# Side-chain preferences of an antibody Fv against Cuticular protein 47Eg

Target, Cuticular protein 47Eg of Drosophila melanogaster: NEDANVLRAEQQVNVDGFAYAVELDNSVNVQQKGDLNGEEWVVKGSQSWTSPENVPVSIQYIADANGYQVVSANPPLPTPPPIPEAIQRSLEYIAAHPPSQ

Starting Fv: VH: QVQLVQSGAEVKKPGSSVKVSCKASGGTFSNYAIHWVRQAPGQGLEWMGEIVPTTGHTDYNQRFKGRVTITADESTSTAYMELSSLRSEDTAVYYCARGTFLFITSDIDIWGQGTLVTVSS VL: DIVMTQTPLSLSVTPGQPASISCRSSQSLSLTFLKNTLHWYLQKPGQSPQLLIYEMSNRASGVPDRFSGSGSGTDFTLKISRVEAEDVGVYYCMQDLLTPDTFGQGTKLEIK

The two are predicted to dock like this:
């Protein structure tokens, strides 16, 4: 998907939370929100795409102090997926911008 | 048809703890979040926290952090809420409710029957 | 915490007449892609709450079409085009954009 174009993008960033959504023209759809639960960031999100075999794939996940965990995947995955790069960048941004500011 | 069946009413003394159970009948907790919401007599609804049973993830209302513990046993499709250090103002009906964990939002669509917890000296 | 403020807190309506309940949030709940994170619940006397409207404007299963929801940003409205006797109860708006989930104070609807 190196040449995919953004069809829609939206984000909102506040002191205590963020949300964003991105849809690409290659069927990739990413939605994510994060907020503070006490002193810890909790990130919840979904991503979906169509596989090369034209099978719709979706994953829903939570990332918190216990790490990245898949809540649901459809179709079921044989192994845990790697953390998507965009999500990795979001987690790194949050860690660098603590909620006391 | 999924129903959430809660444990029965309890009368407790101040300083003690209560543990309310919530069992899914006719279904499972897979791909759902279980919420706990309470309602003091004559008052509105107050969200206490949630759990995602398949991962064990919990979120708590900071008002209750330190006194509330939410757990789940996926093998029995049962969630639990324990509230410690009870005070008279904790007298309320406690509801469990199921919400979908799809697409980041959770809309609560199935509620248990409620469990009255009375805290009296 | 996002504060949800309902008005009025009490409403007395002649059967067959319209009713309108407002809910205001302390920060915006509307994002184009994330669906609106504003929901409405009805608690009839002696019952558990039940979902009435989800994501601002979608009626839950079994909810009559005389109920509708609208709004954007921080201002939301529940409307009942013709109030009936079974509509008696307390109406709550609720947001789940940010933790903790929060409810409005409730609006008690009575029949005049």
């Amino acid at each position: 998907n190196e040449d995919a174009n953004v069809l829609r993008a939206e984000q909102q960033v506040n002191v205590d939370g963020f949300a964003y959504a991105v849809e690409l023209d290659n069927s990739v759809n990413v939605q994510q929100k994060g907020d503070l639960n006490g002193e810890e960031w909790v990130v919840k999100g979904s991503q979906s795409w169509t596989s090369p075999e034209n099978v719709p794939v979706s994953i829903q996940y939570i990332a918190d102090a216990n790490g990245y965990q898949v809540v649901s995947a459809n179709p079921p995955l044989p192994t845990p997926p790697p953390i998507p790069e965009a999500i990795q960048r979001s987690l790194e941004y949050i860690a660098a911008h603590p909620p006391s500011q | 048809q999924v129903q959430l069946v809660q444990s029965g009413a309890e009368v407790k003394k101040p300083g003690s703890s209560v543990k309310v159970s919530c069992k899914a009948s006719g279904g499972t907790f897979s791909n759902y979040a279980i919420h706990w919401v309470r309602q003091a007599p004559g008052q509105g609804l107050e969200w206490m926290g949630e759990i995602v049973p398949t991962t064990g993830h919990t979120d708590y209302n900071q008002r209750f952090k330190g006194r509330v513990t939410i757990t789940a046993d996926e093998s029995t499709s049962t969630a639990y809420m324990e509230l410690s250090s009870l005070r008279s103002e904790d007298t309320a009906v406690y509801y469990c409710a199921r919400g979908t964990f799809l697409f980041i939002t959770s809309d609560i669509d199935i509620w248990g029957q409620g469990t009255l917890v009375t805290v009296s000296s | 915490d996002i504060v949800m403020t309902q008005t009025p807190l009490s409403l007395s309506v002649t059967p067959g007449q319209p009713a309108s309940i407002s809910c205001r949030s302390s920060q915006s709940l509307s994002l184009t892609f994330l669906k609106n994170t504003l929901h409405w619940y009805l608690q009839k006397p002696g019952q558990s709450p039940q979902l009435l409207i989800y994501e601002m404007s979608n009626r839950a299963s079994g909810v009559p079409d005389r109920f509708s929801g609208s709004g954007s940003g921080t201002d939301f409205t529940l409307k009942i085009s013709r109030v009936e006797a079974e509509d008696v109860g307390v109406y709550y708006c609720m947001q789940d954009l940010l933790t903790p989930d929060t409810f409005g104070q409730g609006t008690k609807l009575e029949i005049k």

Residues were numbered sequentially along each chain; antibody residues carry the prefix VH or VL, and all others belong to the target. The structures were modeled rather than measured, so every effect on binding should be read as a prediction.

The site lay mostly on the target's strands. CDR-H2 and CDR-H3 covered a hydrophobic patch formed by V42, I62 and V71, beside which VH E50 and VH D59 made salt bridges to K44. CDR-L1 lay across E10, A19 and A21, while CDR-L3 hydrogen-bonded to K33 and D35. Each mutant was made from, and compared with, the best design so far, termed the parent.

## CDR-H3 at Q60 and CDR-L3 at D35

The VH L102N mutant was neither a better nor a poorer predicted binder than the starting Fv. Leucine had rested against Q60, whereas asparagine only grazed it. Although the two amides could in principle pair, no such hydrogen bond appeared, and the edit was dropped.

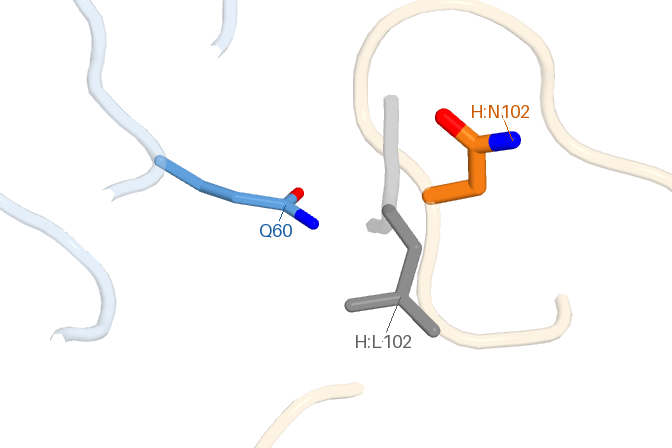
VH L102N beside target Q60, with the old side chain in gray, the new one in orange and the target in blue. These views use one predicted model apiece and draw its polar contacts as dashes; the discussion ignores those that don't recur across predictions.

VL L98H gave a better predicted binder and became the parent. Histidine kept the leucine's contacts with G17 and D35, reached F18 and hydrogen-bonded to D35, while neighboring VL T99 exchanged its side-chain hydrogen bond to D35 for simple contact. A ring that can both pack and donate a hydrogen bond may have suited this mixed aromatic and acidic surface.

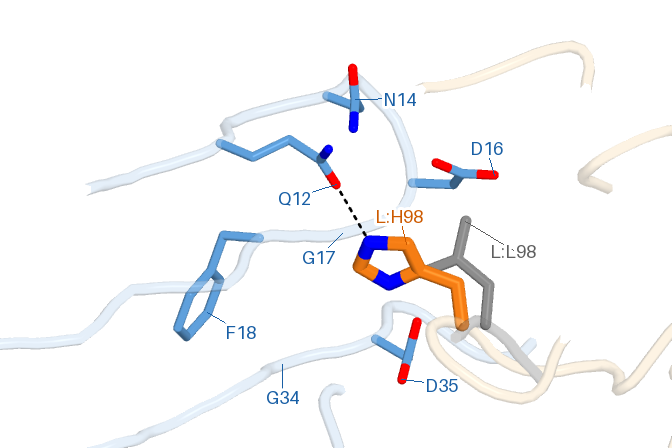
VL L98H with target G17, F18 and D35 and their neighbors.

## CDR-H2 around I62

Combining VH T55I/VL T99S produced a comparable predicted binder, and neither edit was kept. At VH 55, threonine had touched V71, whereas the larger isoleucine met I62 and Q69. At VL 99, serine preserved both the contact and the backbone hydrogen bond with D35. Elsewhere, CDR-H3 gained contacts with Q60 but VH D59 lost its salt bridge, so gains and losses may have canceled.

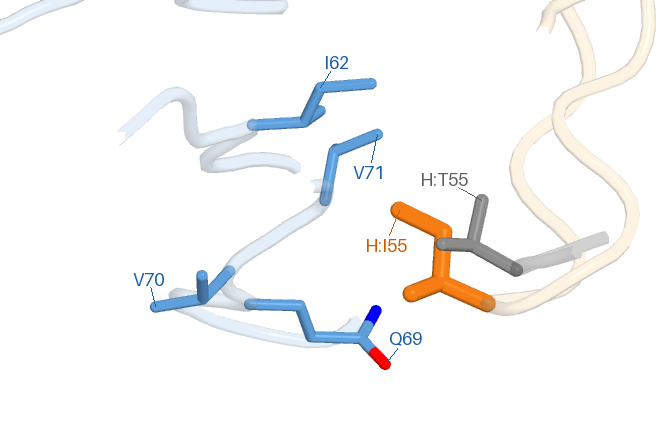
VH T55I among target I62, Q69, V70 and V71.

With VH H57N, predicted binding stayed about level and the parent was retained. Histidine had lain against V42, I62 and D64 and hydrogen-bonded to D64. The smaller asparagine kept the I62 contact and that bond, suggesting that a polar donor could do much of the ring's work.

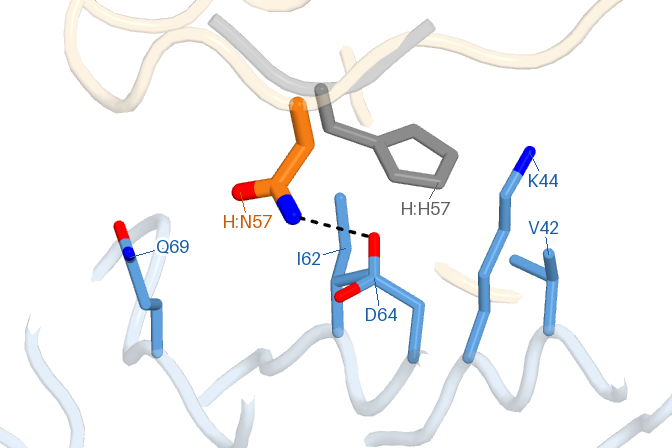
VH H57N near target V42, I62 and D64.

## The VL loops at E10 and D35

VL F33E, in CDR-L1, was about as good a predicted binder as the parent and was not carried forward. Phenylalanine had spread across R8, A9, E10, A21 and V22; glutamate scarcely reached the like-charged E10, and VL T32 lost its backbone bond to that residue. New VH contacts with K44, Q60 and S72 may have compensated, but the contacts did not clearly explain this tolerance.

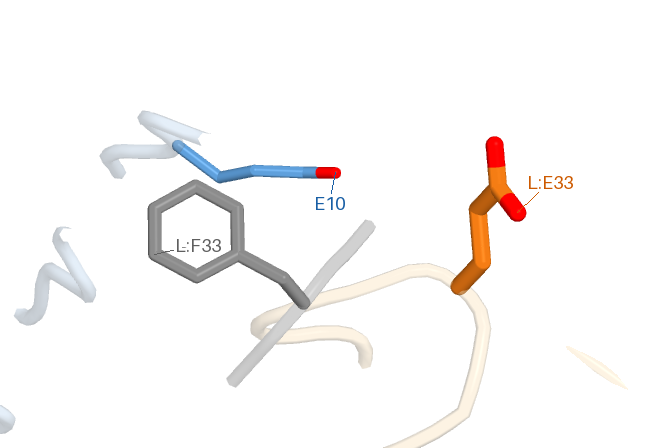
VL F33E beside target E10, with the old binder superposed on the new pose.

A slightly better predicted binder came from VL T99L, which became the parent. Like threonine, leucine lay against D35 and bonded to it through the CDR-L3 backbone. The threonine hydroxyl no longer bonded to D35 in the parent, so replacing it plausibly cost little, although the unchanged contacts left the small gain unexplained.

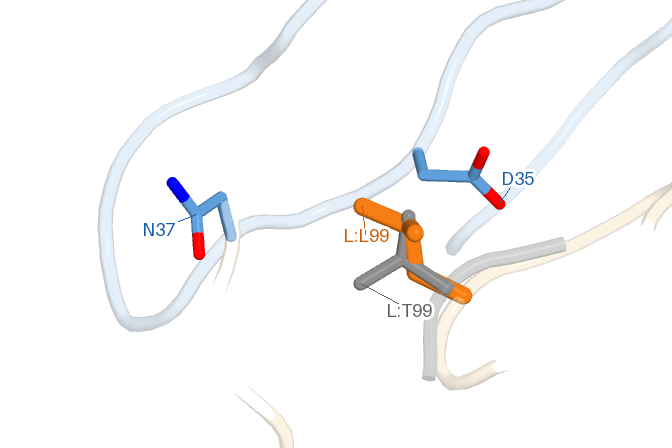
VL T99L next to target D35 and N37.

## The surfaces around Q60, V71 and E10

VH F103L yielded an equivalent predicted binder and was set aside. In the parent, this CDR-H3 phenylalanine touched Q31. Leucine instead settled against K44, Q60, Y61 and I62, with a backbone hydrogen bond to Q60. The loop seemed able to sit in different ways, and wider contact brought no evident advantage.

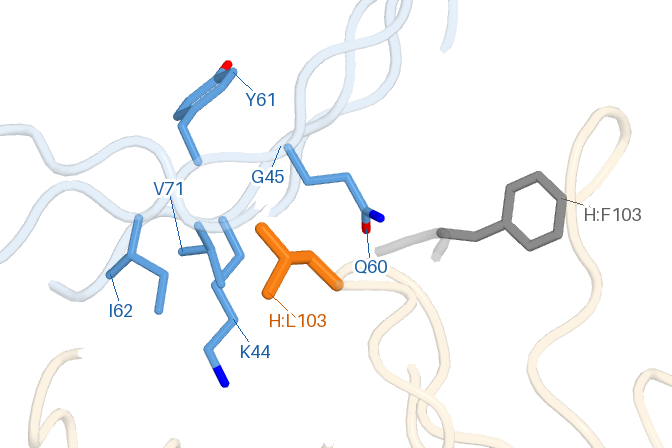
VH F103L with target K44, Q60, Y61 and I62, the old binder overlaid on the new pose.

The VH T55V/VL T32E mutant was a better predicted binder, and both edits passed into the parent. Valine, which resembles threonine with a methyl in place of the hydroxyl, kept the contact with Q69 and added V71, a plausible fit to the hydrophobic patch. Glutamate at VL 32 retained the backbone bond to E10, but lost the threonine's packing and side-chain bond and brought a like charge close to E10. Backbone bonds also formed from VH I104 to K33 and from VL F33 to E10. Valine's chemistry looked the more favorable, but neither edit was tested alone, so neither could be given the credit.

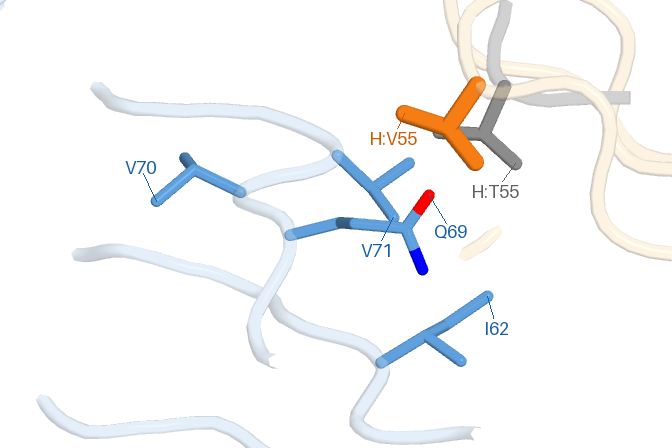
VH T55V among target I62, Q69, V70 and V71.

## CDR-L1 between A21 and Q31

VL L34S left predicted binding essentially unchanged and was not adopted. Leucine had spanned A21 and Q31, whereas the small, polar serine only brushed these residues and E10. Other contacts shifted, including a new backbone bond from VL S30 to Q12 that may have offset the loss.

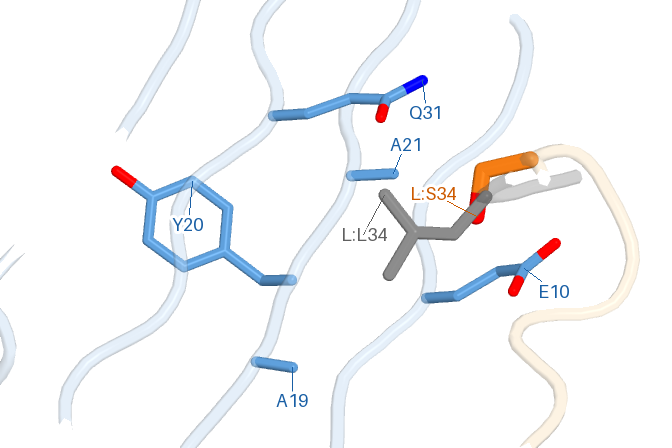
VL L34S near target E10, A21 and Q31.

Enlarging the same residue, as VL L34F, also gave a predicted binder on a par with the parent. The ring gave up A21, met A19, Y20, Q31 and Q32, and was accompanied by a backbone bond to E10. The position thus appeared fairly indifferent to size, and leucine stayed.

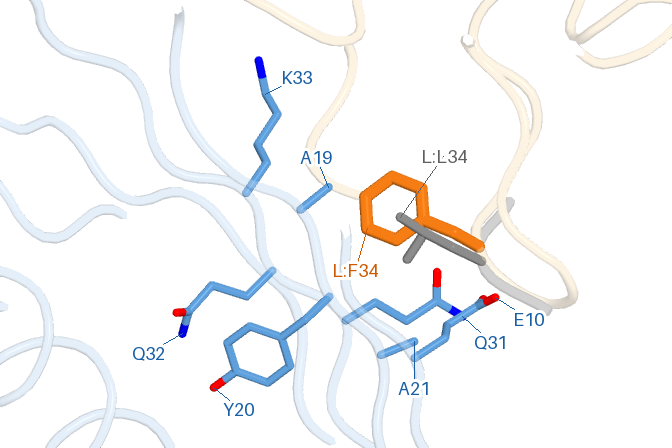
VL L34F with target E10, A19, Y20, Q31 and Q32.

## CDR-L3 near G17 and CDR-H3 near K44

The reversion VL H98L was a similar predicted binder to the parent, which kept its histidine. Leucine touched D16 and G17 but lost F18 and D35, including the hydrogen bond. Meanwhile, VH N31 engaged S72 and VH T54 reached V71. The earlier advantage of histidine therefore seemed to depend on the surrounding sequence or pose.

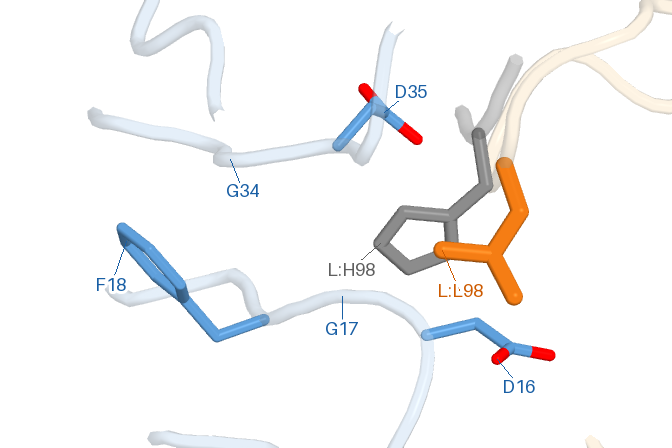
VL H98L beside target D16, G17, F18 and D35.

VH F101P made little difference to predicted binding and was discarded. Phenylalanine had covered K44, I62 and V71, while proline made only glancing contact with Q60. Nearby VH F103 gained contacts with K44, Q60 and I62, suggesting that one aromatic residue could stand in for the other.

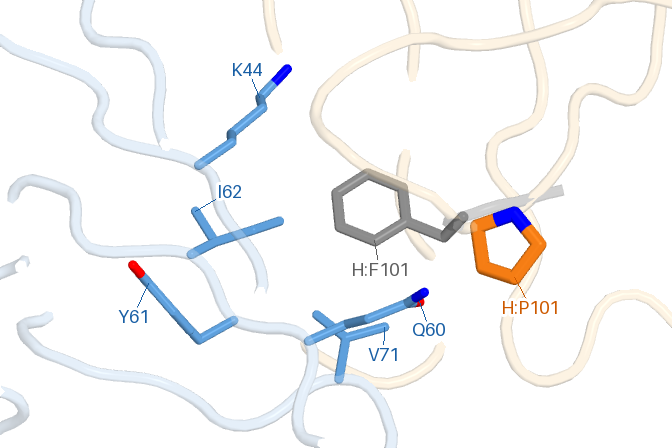
VH F101P with target K44, Q60, I62 and V71.

Together, VH F103H/VL H98Y made a comparable predicted binder, and the parent stood. Histidine at VH 103 lost the backbone bond to Q60 and only skimmed Q31, G45, S46 and Q60. Tyrosine at VL 98 retained G17 and F18 but left D35, hydrogen-bonding instead to Q12 and N14, as its longer reach might allow. The edits could have been individually neutral or mutually offsetting.

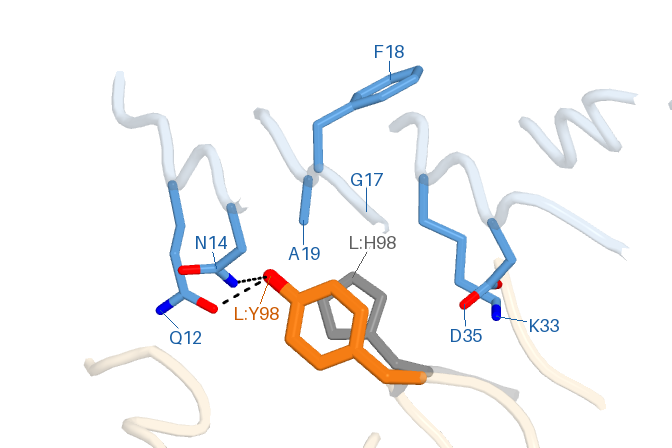
VL H98Y among target Q12, N14, G17, F18 and D35.

## The CDR-L1 edge near Q31

VL K35N was no better or poorer a predicted binder to any appreciable degree, and lysine was retained. Lysine had made only marginal contact with Q31, and the shorter, neutral asparagine had no consistent partner, as expected of a peripheral position.

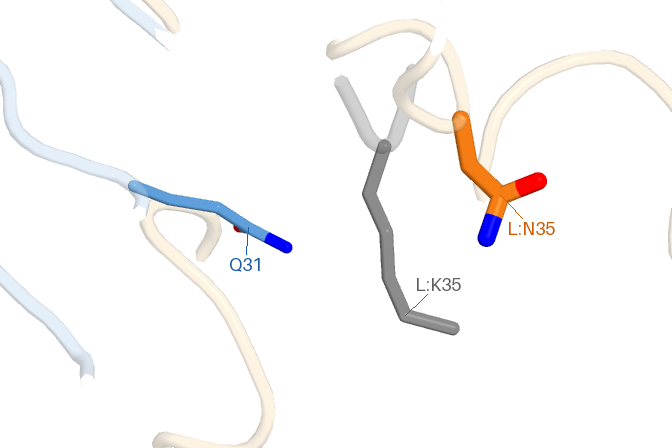
VL K35N near target Q31.

## The interface as a whole

The best design carried VH T55V and VL T32E/L98H/T99L. It was a far better predicted binder than the starting Fv, although its interface was modeled with only moderate confidence.

Final Fv: VH: QVQLVQSGAEVKKPGSSVKVSCKASGGTFSNYAIHWVRQAPGQGLEWMGEIVPTVGHTDYNQRFKGRVTITADESTSTAYMELSSLRSEDTAVYYCARGTFLFITSDIDIWGQGTLVTVSS VL: DIVMTQTPLSLSVTPGQPASISCRSSQSLSLEFLKNTLHWYLQKPGQSPQLLIYEMSNRASGVPDRFSGSGSGTDFTLKISRVEAEDVGVYYCMQDLHLPDTFGQGTKLEIK

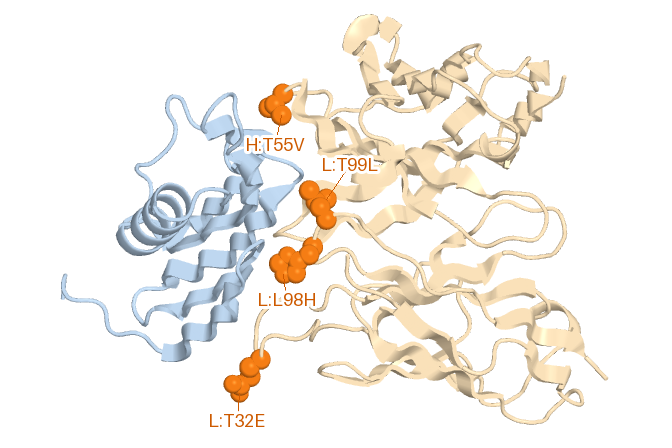
The final complex, with the target in pale blue, the binder in pale orange and the side chains that differ from the start as orange spheres.

Over I62, Q69 and V71, the predictions favored nonpolar cover from VH V52, VH V55 and VH F101, flanked by a donor at VH 57 for D64 and by acidic VH E50 and VH D59 for K44. Near D35, they favored a hydrogen-bonding ring at VL 98, though not in every background, and slightly preferred leucine to threonine at VL 99. Backbone bonds tied CDR-L1 to E10, CDR-L3 to K33 and D35, and CDR-H3 to K33 and Q60. The roles of unedited residues rested on modeled contacts alone, and VH V55 and VL E32 were supported only as a pair.

No mutant was a clearly poorer predicted binder, so no side chain was ruled out. The predictions argued instead against adding bulk or contacts for their own sake, as at VL 34 and VH 103. Nor did they reward removing the aromatic rings at VL 33 and VH 101, whose loss may have been tolerated only because other contacts rearranged.